The target is DNA-binding protein HU.

Target sequence: MNKTELINAVAETSGLSKKDATKAVDAVFDSITEALRKGDKVQLIGFGNFEVRERAARKGRNPQTGEEMEIPASKVPAFKPGKALKDAVK

Starting minibinder sequence: SEEAELIAEADELIDEVENDPEVQKALKSSGLAILLAGILASLMEMKTNILNSPDSSPDSKRRARKNLKILIKVLKRIIENAKKKLAAKSQ

Backbone model:
Amino acid sequence: MNKTELINAVAETSGLSKKDATKAVDAVFDSITEALRKGDKVQLIGFGNFEVRERAARKGRNPQTGEEMEIPASKVPAFKPGKALKDAVK
Amino acid sequence: SEEAELIAEADELIDEVENDPEVQKALKSSGLAILLAGILASLMEMKTNILNSPDSSPDSKRRARKNLKILIKVLKRIIENAKKKLAAKSQ
């Protein structure tokens, strides 16, 4: 399922026009992106949670030189499925 | 202000969805629970971004206002459509 197919399904289920369904879908994904950019969590009841996870800085080795190097801290988006979603795919 | 009016309108819709029995009955019968959860969470996030913006850029605030207007319109339409479907069922 691609984004266009998702929009069509939303329009059909909600009774929205495709234009309004597009705007709604875009607005929801923009809202999730914006929350994660600020480090906030997004909790979607009956679906799951979006959050940002941090990976701490750590030591590693340059594979070409063998020198110790620092691997910097990083942030990654993550999705934690809720129980209902996990059960739905069983 | 325009922001205050948008926030008040969003709060009224959230209150209707959460506390108005006629609206709840229509939405429950529509099968849109997950979509509705996504829209409500987004409305609350956009309201927070507008109100608590020491870390928000002007572009981020403008995007939040645009999305808030969109989701208010969409939620009103979803409620209206759900009420029509419920009324048709009782015919």

All structures and effects on binding described here are computational predictions, not measurements.

## Design 1: S56H + K73R

S56H + K73R was predicted to leave binding about the same as in the starting design, which remained the running best. In a binder loop, H56 reached target K38, where serine had made no lasting contact. On helix 4, R73 formed a salt bridge with target D20 but, like the lysine before it, sat near the positive target K23. That repulsion may have offset the gains.

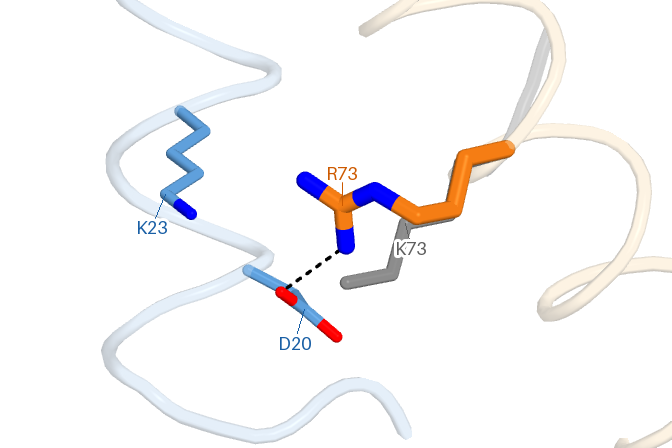
Binder edit K73R near target D20 and K23, with the old side chain gray, the new one orange and target residues blue. Only one of the repeated predictions is pictured each time, with dashes for its possible hydrogen bonds; the discussion ignores those that don't recur across predictions.

## Design 2: N49Y + L71T

N49Y + L71T was predicted to weaken binding and was dropped. The complex could not be modelled reliably. N49, on helix 3, had hydrogen-bonded to target K38, while L71, on helix 4, had rested against target A24 and A27. Either the bulky tyrosine or the shorter, more polar threonine could have been responsible.

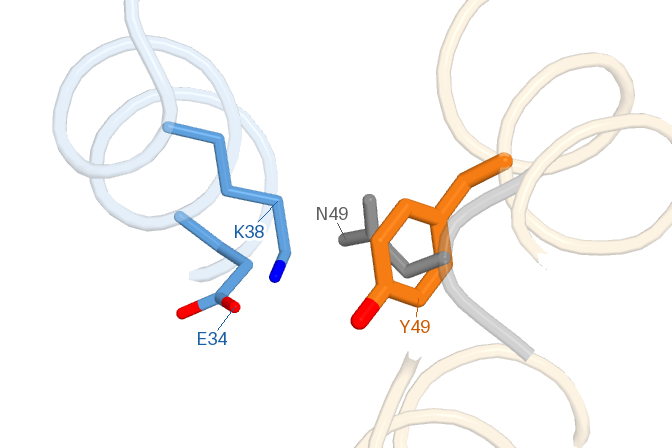
Binder edit N49Y near target E34 and K38.

## Design 3: G38A

G38A was predicted to strengthen binding greatly and became the running best. Glycine on helix 3 had only grazed target V28 and L44, whereas alanine's methyl group nestled against both. It probably filled a small hydrophobic gap, and alanine also favors a helix more than glycine does.

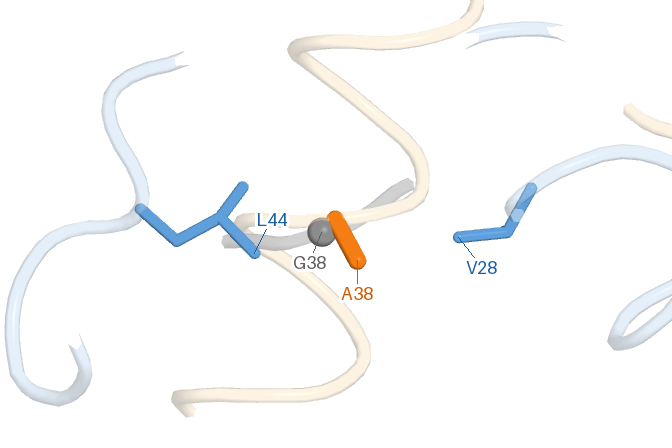
Binder edit G38A near target V28 and L44.

## Design 4: A38I + R63S

A38I + R63S was predicted to diminish binding sharply, so the running best stood. No dependable binding arrangement emerged. Isoleucine may have overfilled the space beside target V28 and L44, but serine also removed binder R63's salt bridge to target E34, leaving the cause unresolved.

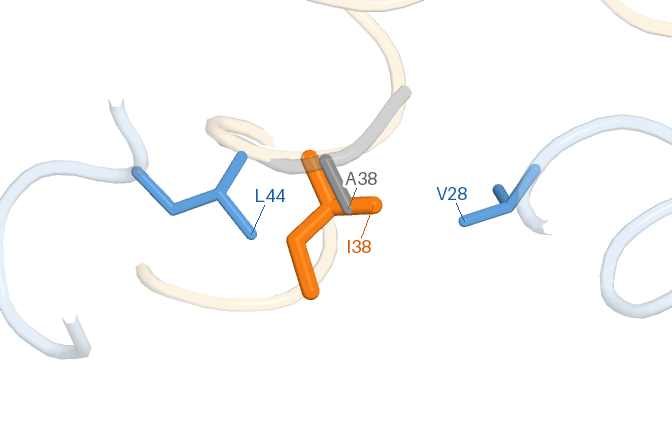
Binder edit A38I near target V28 and L44.

## Design 5: A37E

A37E made little difference to predicted binding and was not kept. Alanine on helix 3 had skimmed target L44 and I45, and the longer glutamate lay against I45. An added contact evidently need not bring an advantage.

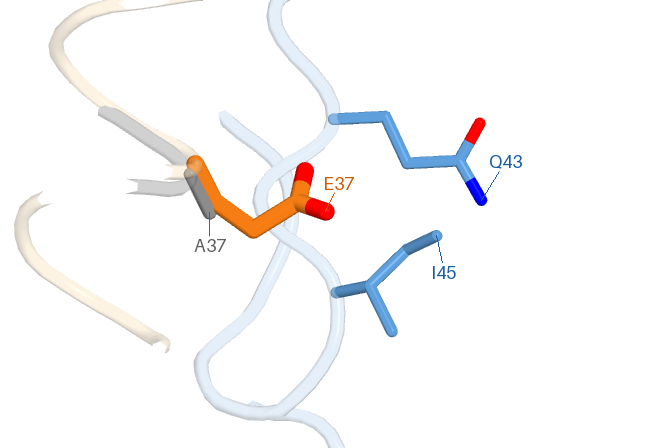
Binder edit A37E near target Q43 and I45.

## Design 6: S42V

With S42V, binding was predicted to weaken, and serine stayed. Serine on helix 3 had lightly touched target A27, V28 and S31. Valine pressed against S31, but binder E45 lost its salt bridge to target K38, and binder I78 left target S14. Although other contacts formed, the branched side chain may have nudged the binder out of place.

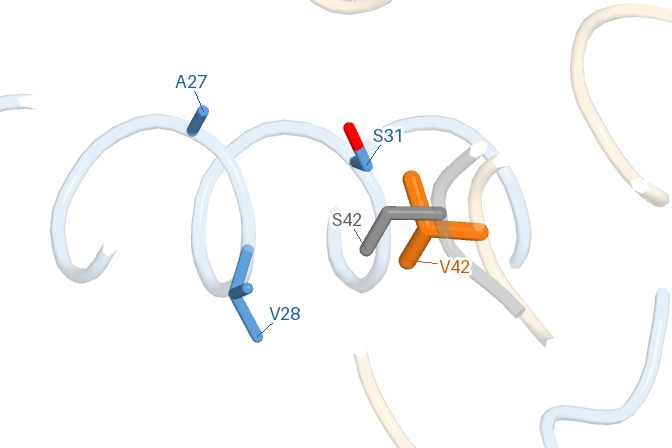
Binder edit S42V near target A27, V28 and S31.

## Design 7: L32V + V74I

L32V + V74I left predicted binding essentially unchanged and was set aside. On helix 3, the shorter V32 kept target T13 but lost S14. On helix 4, I74 added target D20 to valine's contacts with L16 and A24. Binder A38 also slipped off target L44, so gains and losses may have balanced.

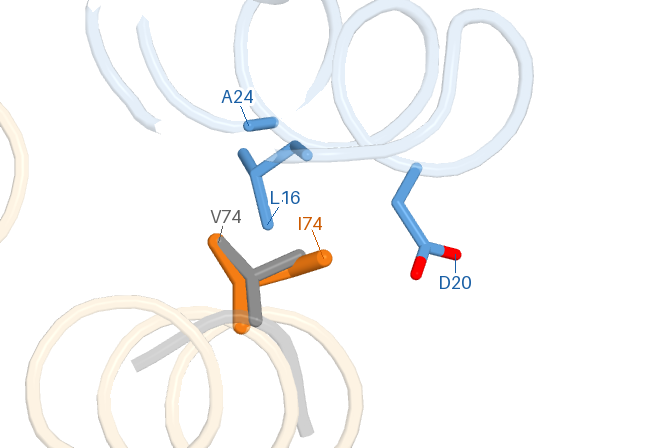
Binder edit V74I near target L16, D20 and A24.

## Design 8: I34Y + N67H

I34Y + N67H was predicted to diminish binding and was discarded. On helix 3, Y34 kept isoleucine's contacts with target G46 and F47 and hydrogen-bonded to the G46 backbone. On helix 4, H67 kept target A27 and hydrogen-bonded to D30. Binder I78 lost target S14, but the contacts do not clearly explain the decline.

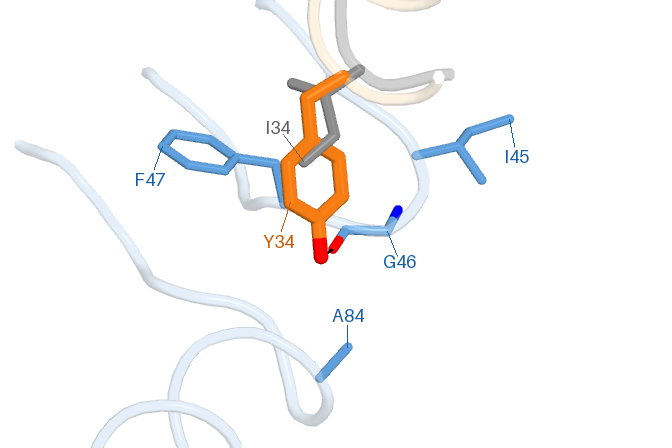
Binder edit I34Y near target I45, G46, F47 and A84.

## Design 9: L32F + S42T

For L32F + S42T, a large loss of binding was predicted, and neither edit was kept. The binder's placement became uncertain. Phenylalanine added bulk where leucine had met target T13 and S14, while threonine branches like the valine tried at position 42. Either could have crowded the interface.

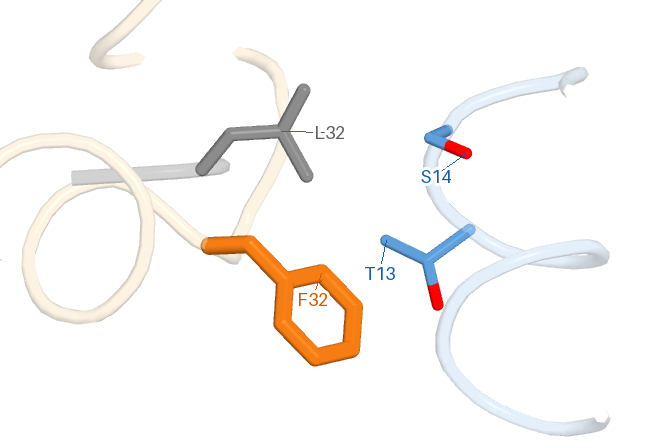
Binder edit L32F near target T13 and S14.

## Design 10: A37Y + I70D

A37Y + I70D was predicted to weaken binding, leaving the running best in place. Y37 only brushed target I45. On helix 4, D70 kept isoleucine's contact with target K23 and added a salt bridge to it. Among other shifts, binder I34 lost target F47 and binder A38 lost target L44, perhaps costing more than the charge pair returned.

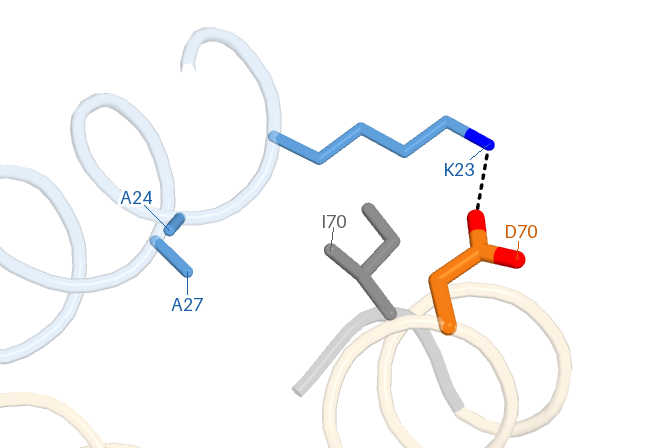
Binder edit I70D near target K23, A24 and A27.

## Design 11: N49T + R77K

N49T + R77K was predicted to boost binding, and both edits entered the running best. T49 preserved the hydrogen bond to target K38. On helix 4, K77 kept arginine's contact with target L16 and its salt bridge to D20. Binder L71 gained contact with target A24, suggesting a closer fit that cannot be assigned to either edit alone.

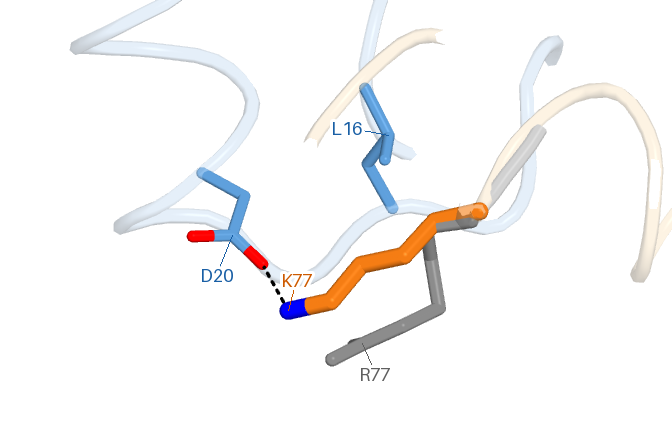
Binder edit R77K near target L16 and D20.

## Design 12: A37L + E45D

A37L + E45D was predicted to weaken binding severely and was abandoned. The complex could not be modelled with confidence. E45, on helix 3, had lain against target A35 and formed a salt bridge with K38. Aspartate keeps the charge but may lack the reach, though the larger leucine near target L44 and I45 could also have interfered.

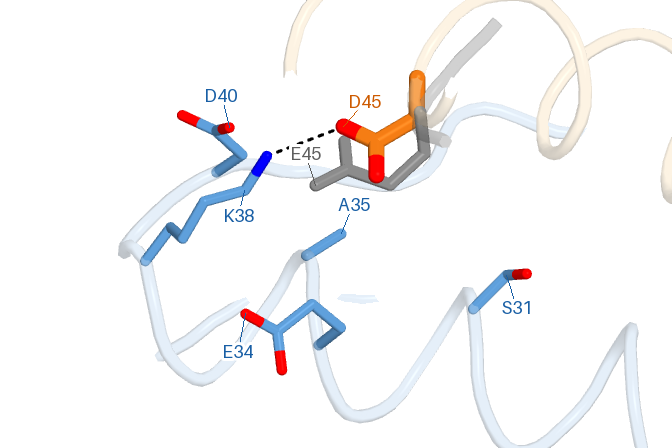
Binder edit E45D near target S31, E34, A35, K38 and D40.

## Design 13: I39S

Binding was predicted to diminish greatly with I39S, so isoleucine stayed. Both residues made only glancing contact with target V28, but binder L71 lost target A24. Isoleucine on helix 3 may support the binder's own hydrophobic core, holding the binding helices in position as a small polar residue could not.

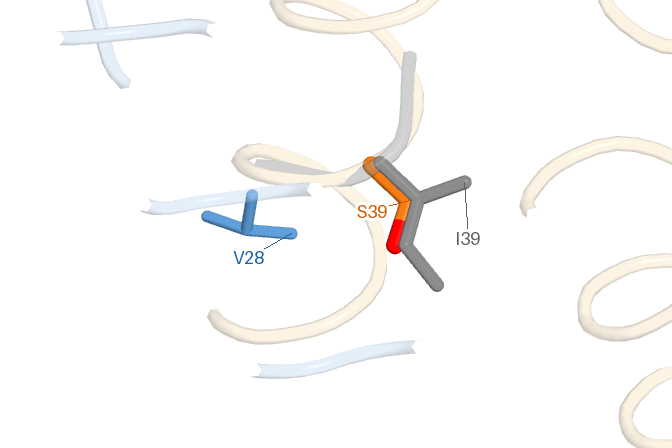
Binder edit I39S near target V28.

## Design 14: A41N + N67A

A41N + N67A was predicted to weaken binding substantially and was not adopted. On helix 3, N41 skimmed target V42, Q43 and L44 as alanine had, while A67 loosened asparagine's contact with target A27. Binder S42 gained a hydrogen bond to target S31, but binder S60, L71 and I78 lost target E34, A24 and S14, respectively. Helix 4 seemed to have loosened along its length.

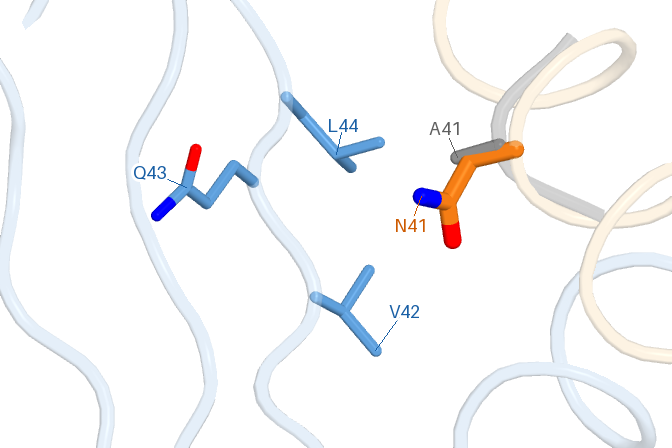
Binder edit A41N near target V42, Q43 and L44.

## Design 15: A37Y + E45Y

A37Y + E45Y was predicted to diminish binding steeply, and the running best held. Y37 leaned on target I45, while Y45 spread across target E34, A35 and D40, hydrogen-bonding to D40. However, target K38 lost both its salt bridge with binder E45 and its hydrogen bond with binder T49, which may have outweighed the broader contact.

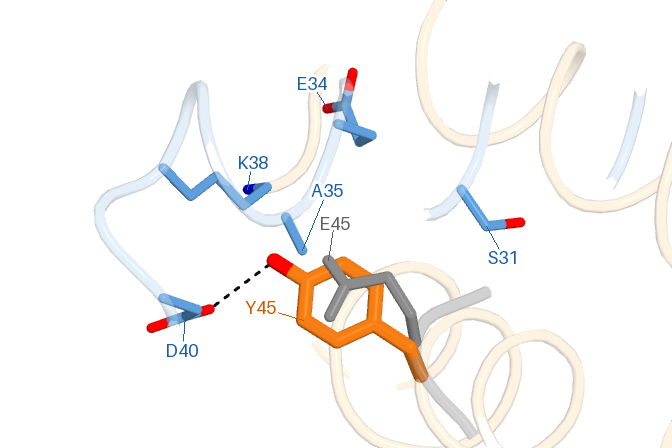
Binder edit E45Y near target S31, E34, A35, K38 and D40.

## Design 16: I39V + E45L

A large drop in binding was predicted for I39V + E45L, which was dropped. V39 grazed target V28 as isoleucine had. L45 met target A35 and V42 and removed a negative charge near D40, but gave up the salt bridge to K38. Binder S42 settled against target V28, while binder A38, L71 and V74 lost hydrophobic contacts. Either edit might have disturbed the fit.

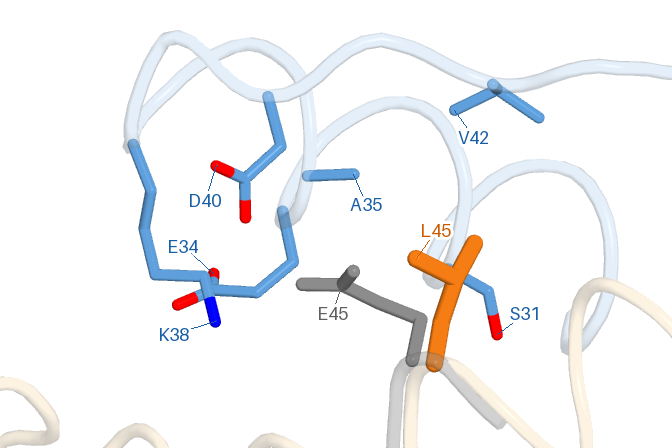
Binder edit E45L near target S31, E34, A35, K38, D40 and V42.

## Design 17: T48S + K77Q

T48S + K77Q was predicted to strengthen binding and became the running best. On helix 3, S48 remained at the fringe of target K38, like threonine. Q77 kept lysine's contact with target L16 but lost the salt bridge to D20. That bridge was apparently dispensable, though the contacts do not explain the gain.

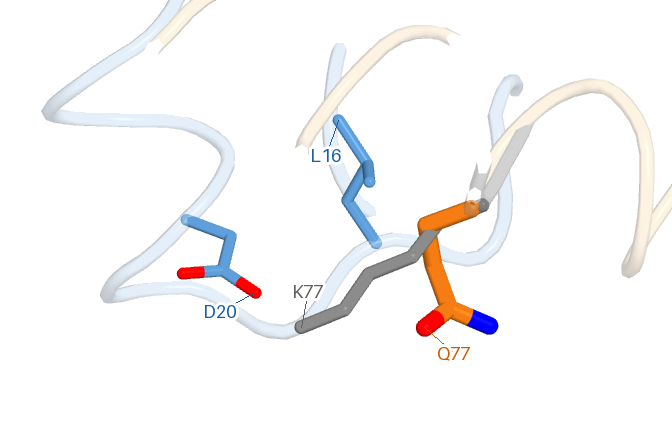
Binder edit K77Q near target L16 and D20.

## Design 18: A38G + T49I

A38G + T49I was predicted to diminish binding greatly, and neither edit was retained. Glycine gave up alanine's snug fit against target V28 and L44. I49 lay against target E34 and K38 but lost threonine's hydrogen bond, and binder L71 left target A24. Design 3 suggests that losing the alanine contributed, while the effect of I49 alone remained unknown.

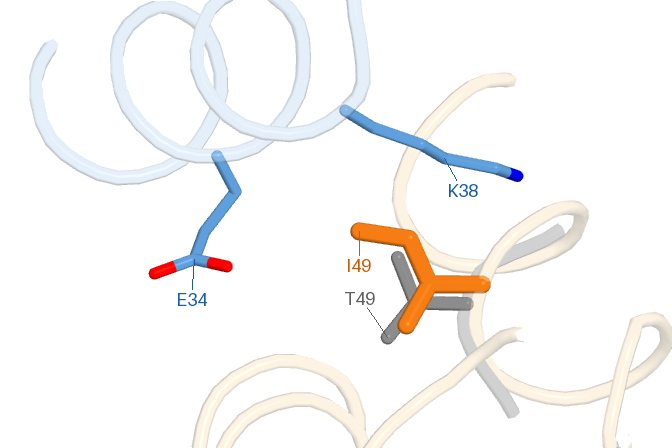
Binder edit T49I near target E34 and K38.

## Design 19: S42Y

S42Y was predicted to weaken binding drastically, so serine remained. No reliable complex was obtained. Serine had sat lightly against target V28 and S31, and an aromatic ring probably could not fit there, consistent with the valine and threonine results.

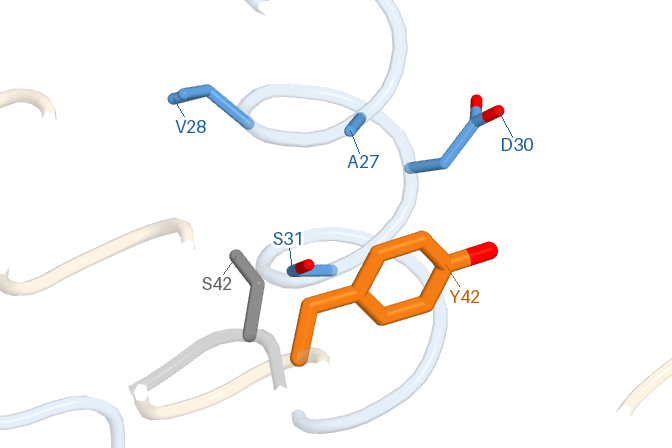
Binder edit S42Y near target A27, V28, D30 and S31.

## What the predictions favor

The overall best was design 17, carrying G38A + T48S + N49T + R77Q. It had a confidently modelled interface and was predicted to bind far more strongly than the starting design.

Final sequence: SEEAELIAEADELIDEVENDPEVQKALKSSGLAILLAAILASLMEMKSTILNSPDSSPDSKRRARKNLKILIKVLKQIIENAKKKLAAKSQ

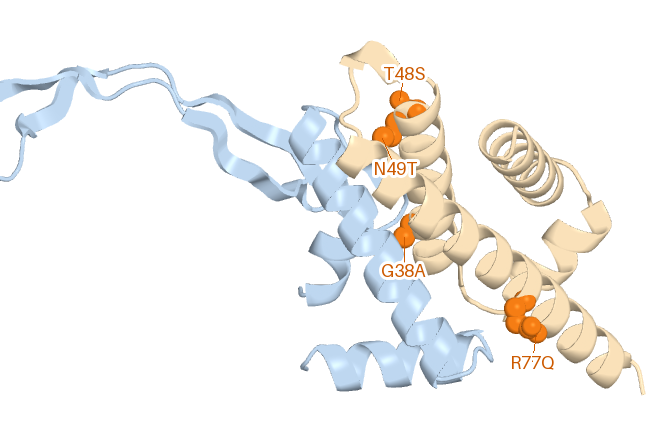
The final complex, with the target pale blue, the binder pale orange and side chains that differ from the start as orange spheres.

The predictions favor a close hydrophobic fit along binder helices 3 and 4. The clearest preference was for alanine at binder position 38, against target V28 and L44. Binder L32 covered target T13 and S14, and binder I34 covered target G46 and F47. Binder I70, L71, V74 and I78 lined the target surface around L16, K23, A24 and A27. Binder position 39 favored isoleucine despite little direct contact.

Around this surface, the predictions favor retaining polar partners: binder E45 and T49 for target K38, binder S60 and R63 for target E34, and binder N81 for the backbone of target S14 and G15. Binder position 77 needed no charge, with glutamine resting on target L16.

They argue against enlarging binder S42, putting glycine at position 38 or putting serine at position 39. Replacing binder E45 also looked risky, although it was always changed alongside another residue. Extra hydrogen bonds or salt bridges did not reliably improve predicted binding, especially when existing contacts were lost.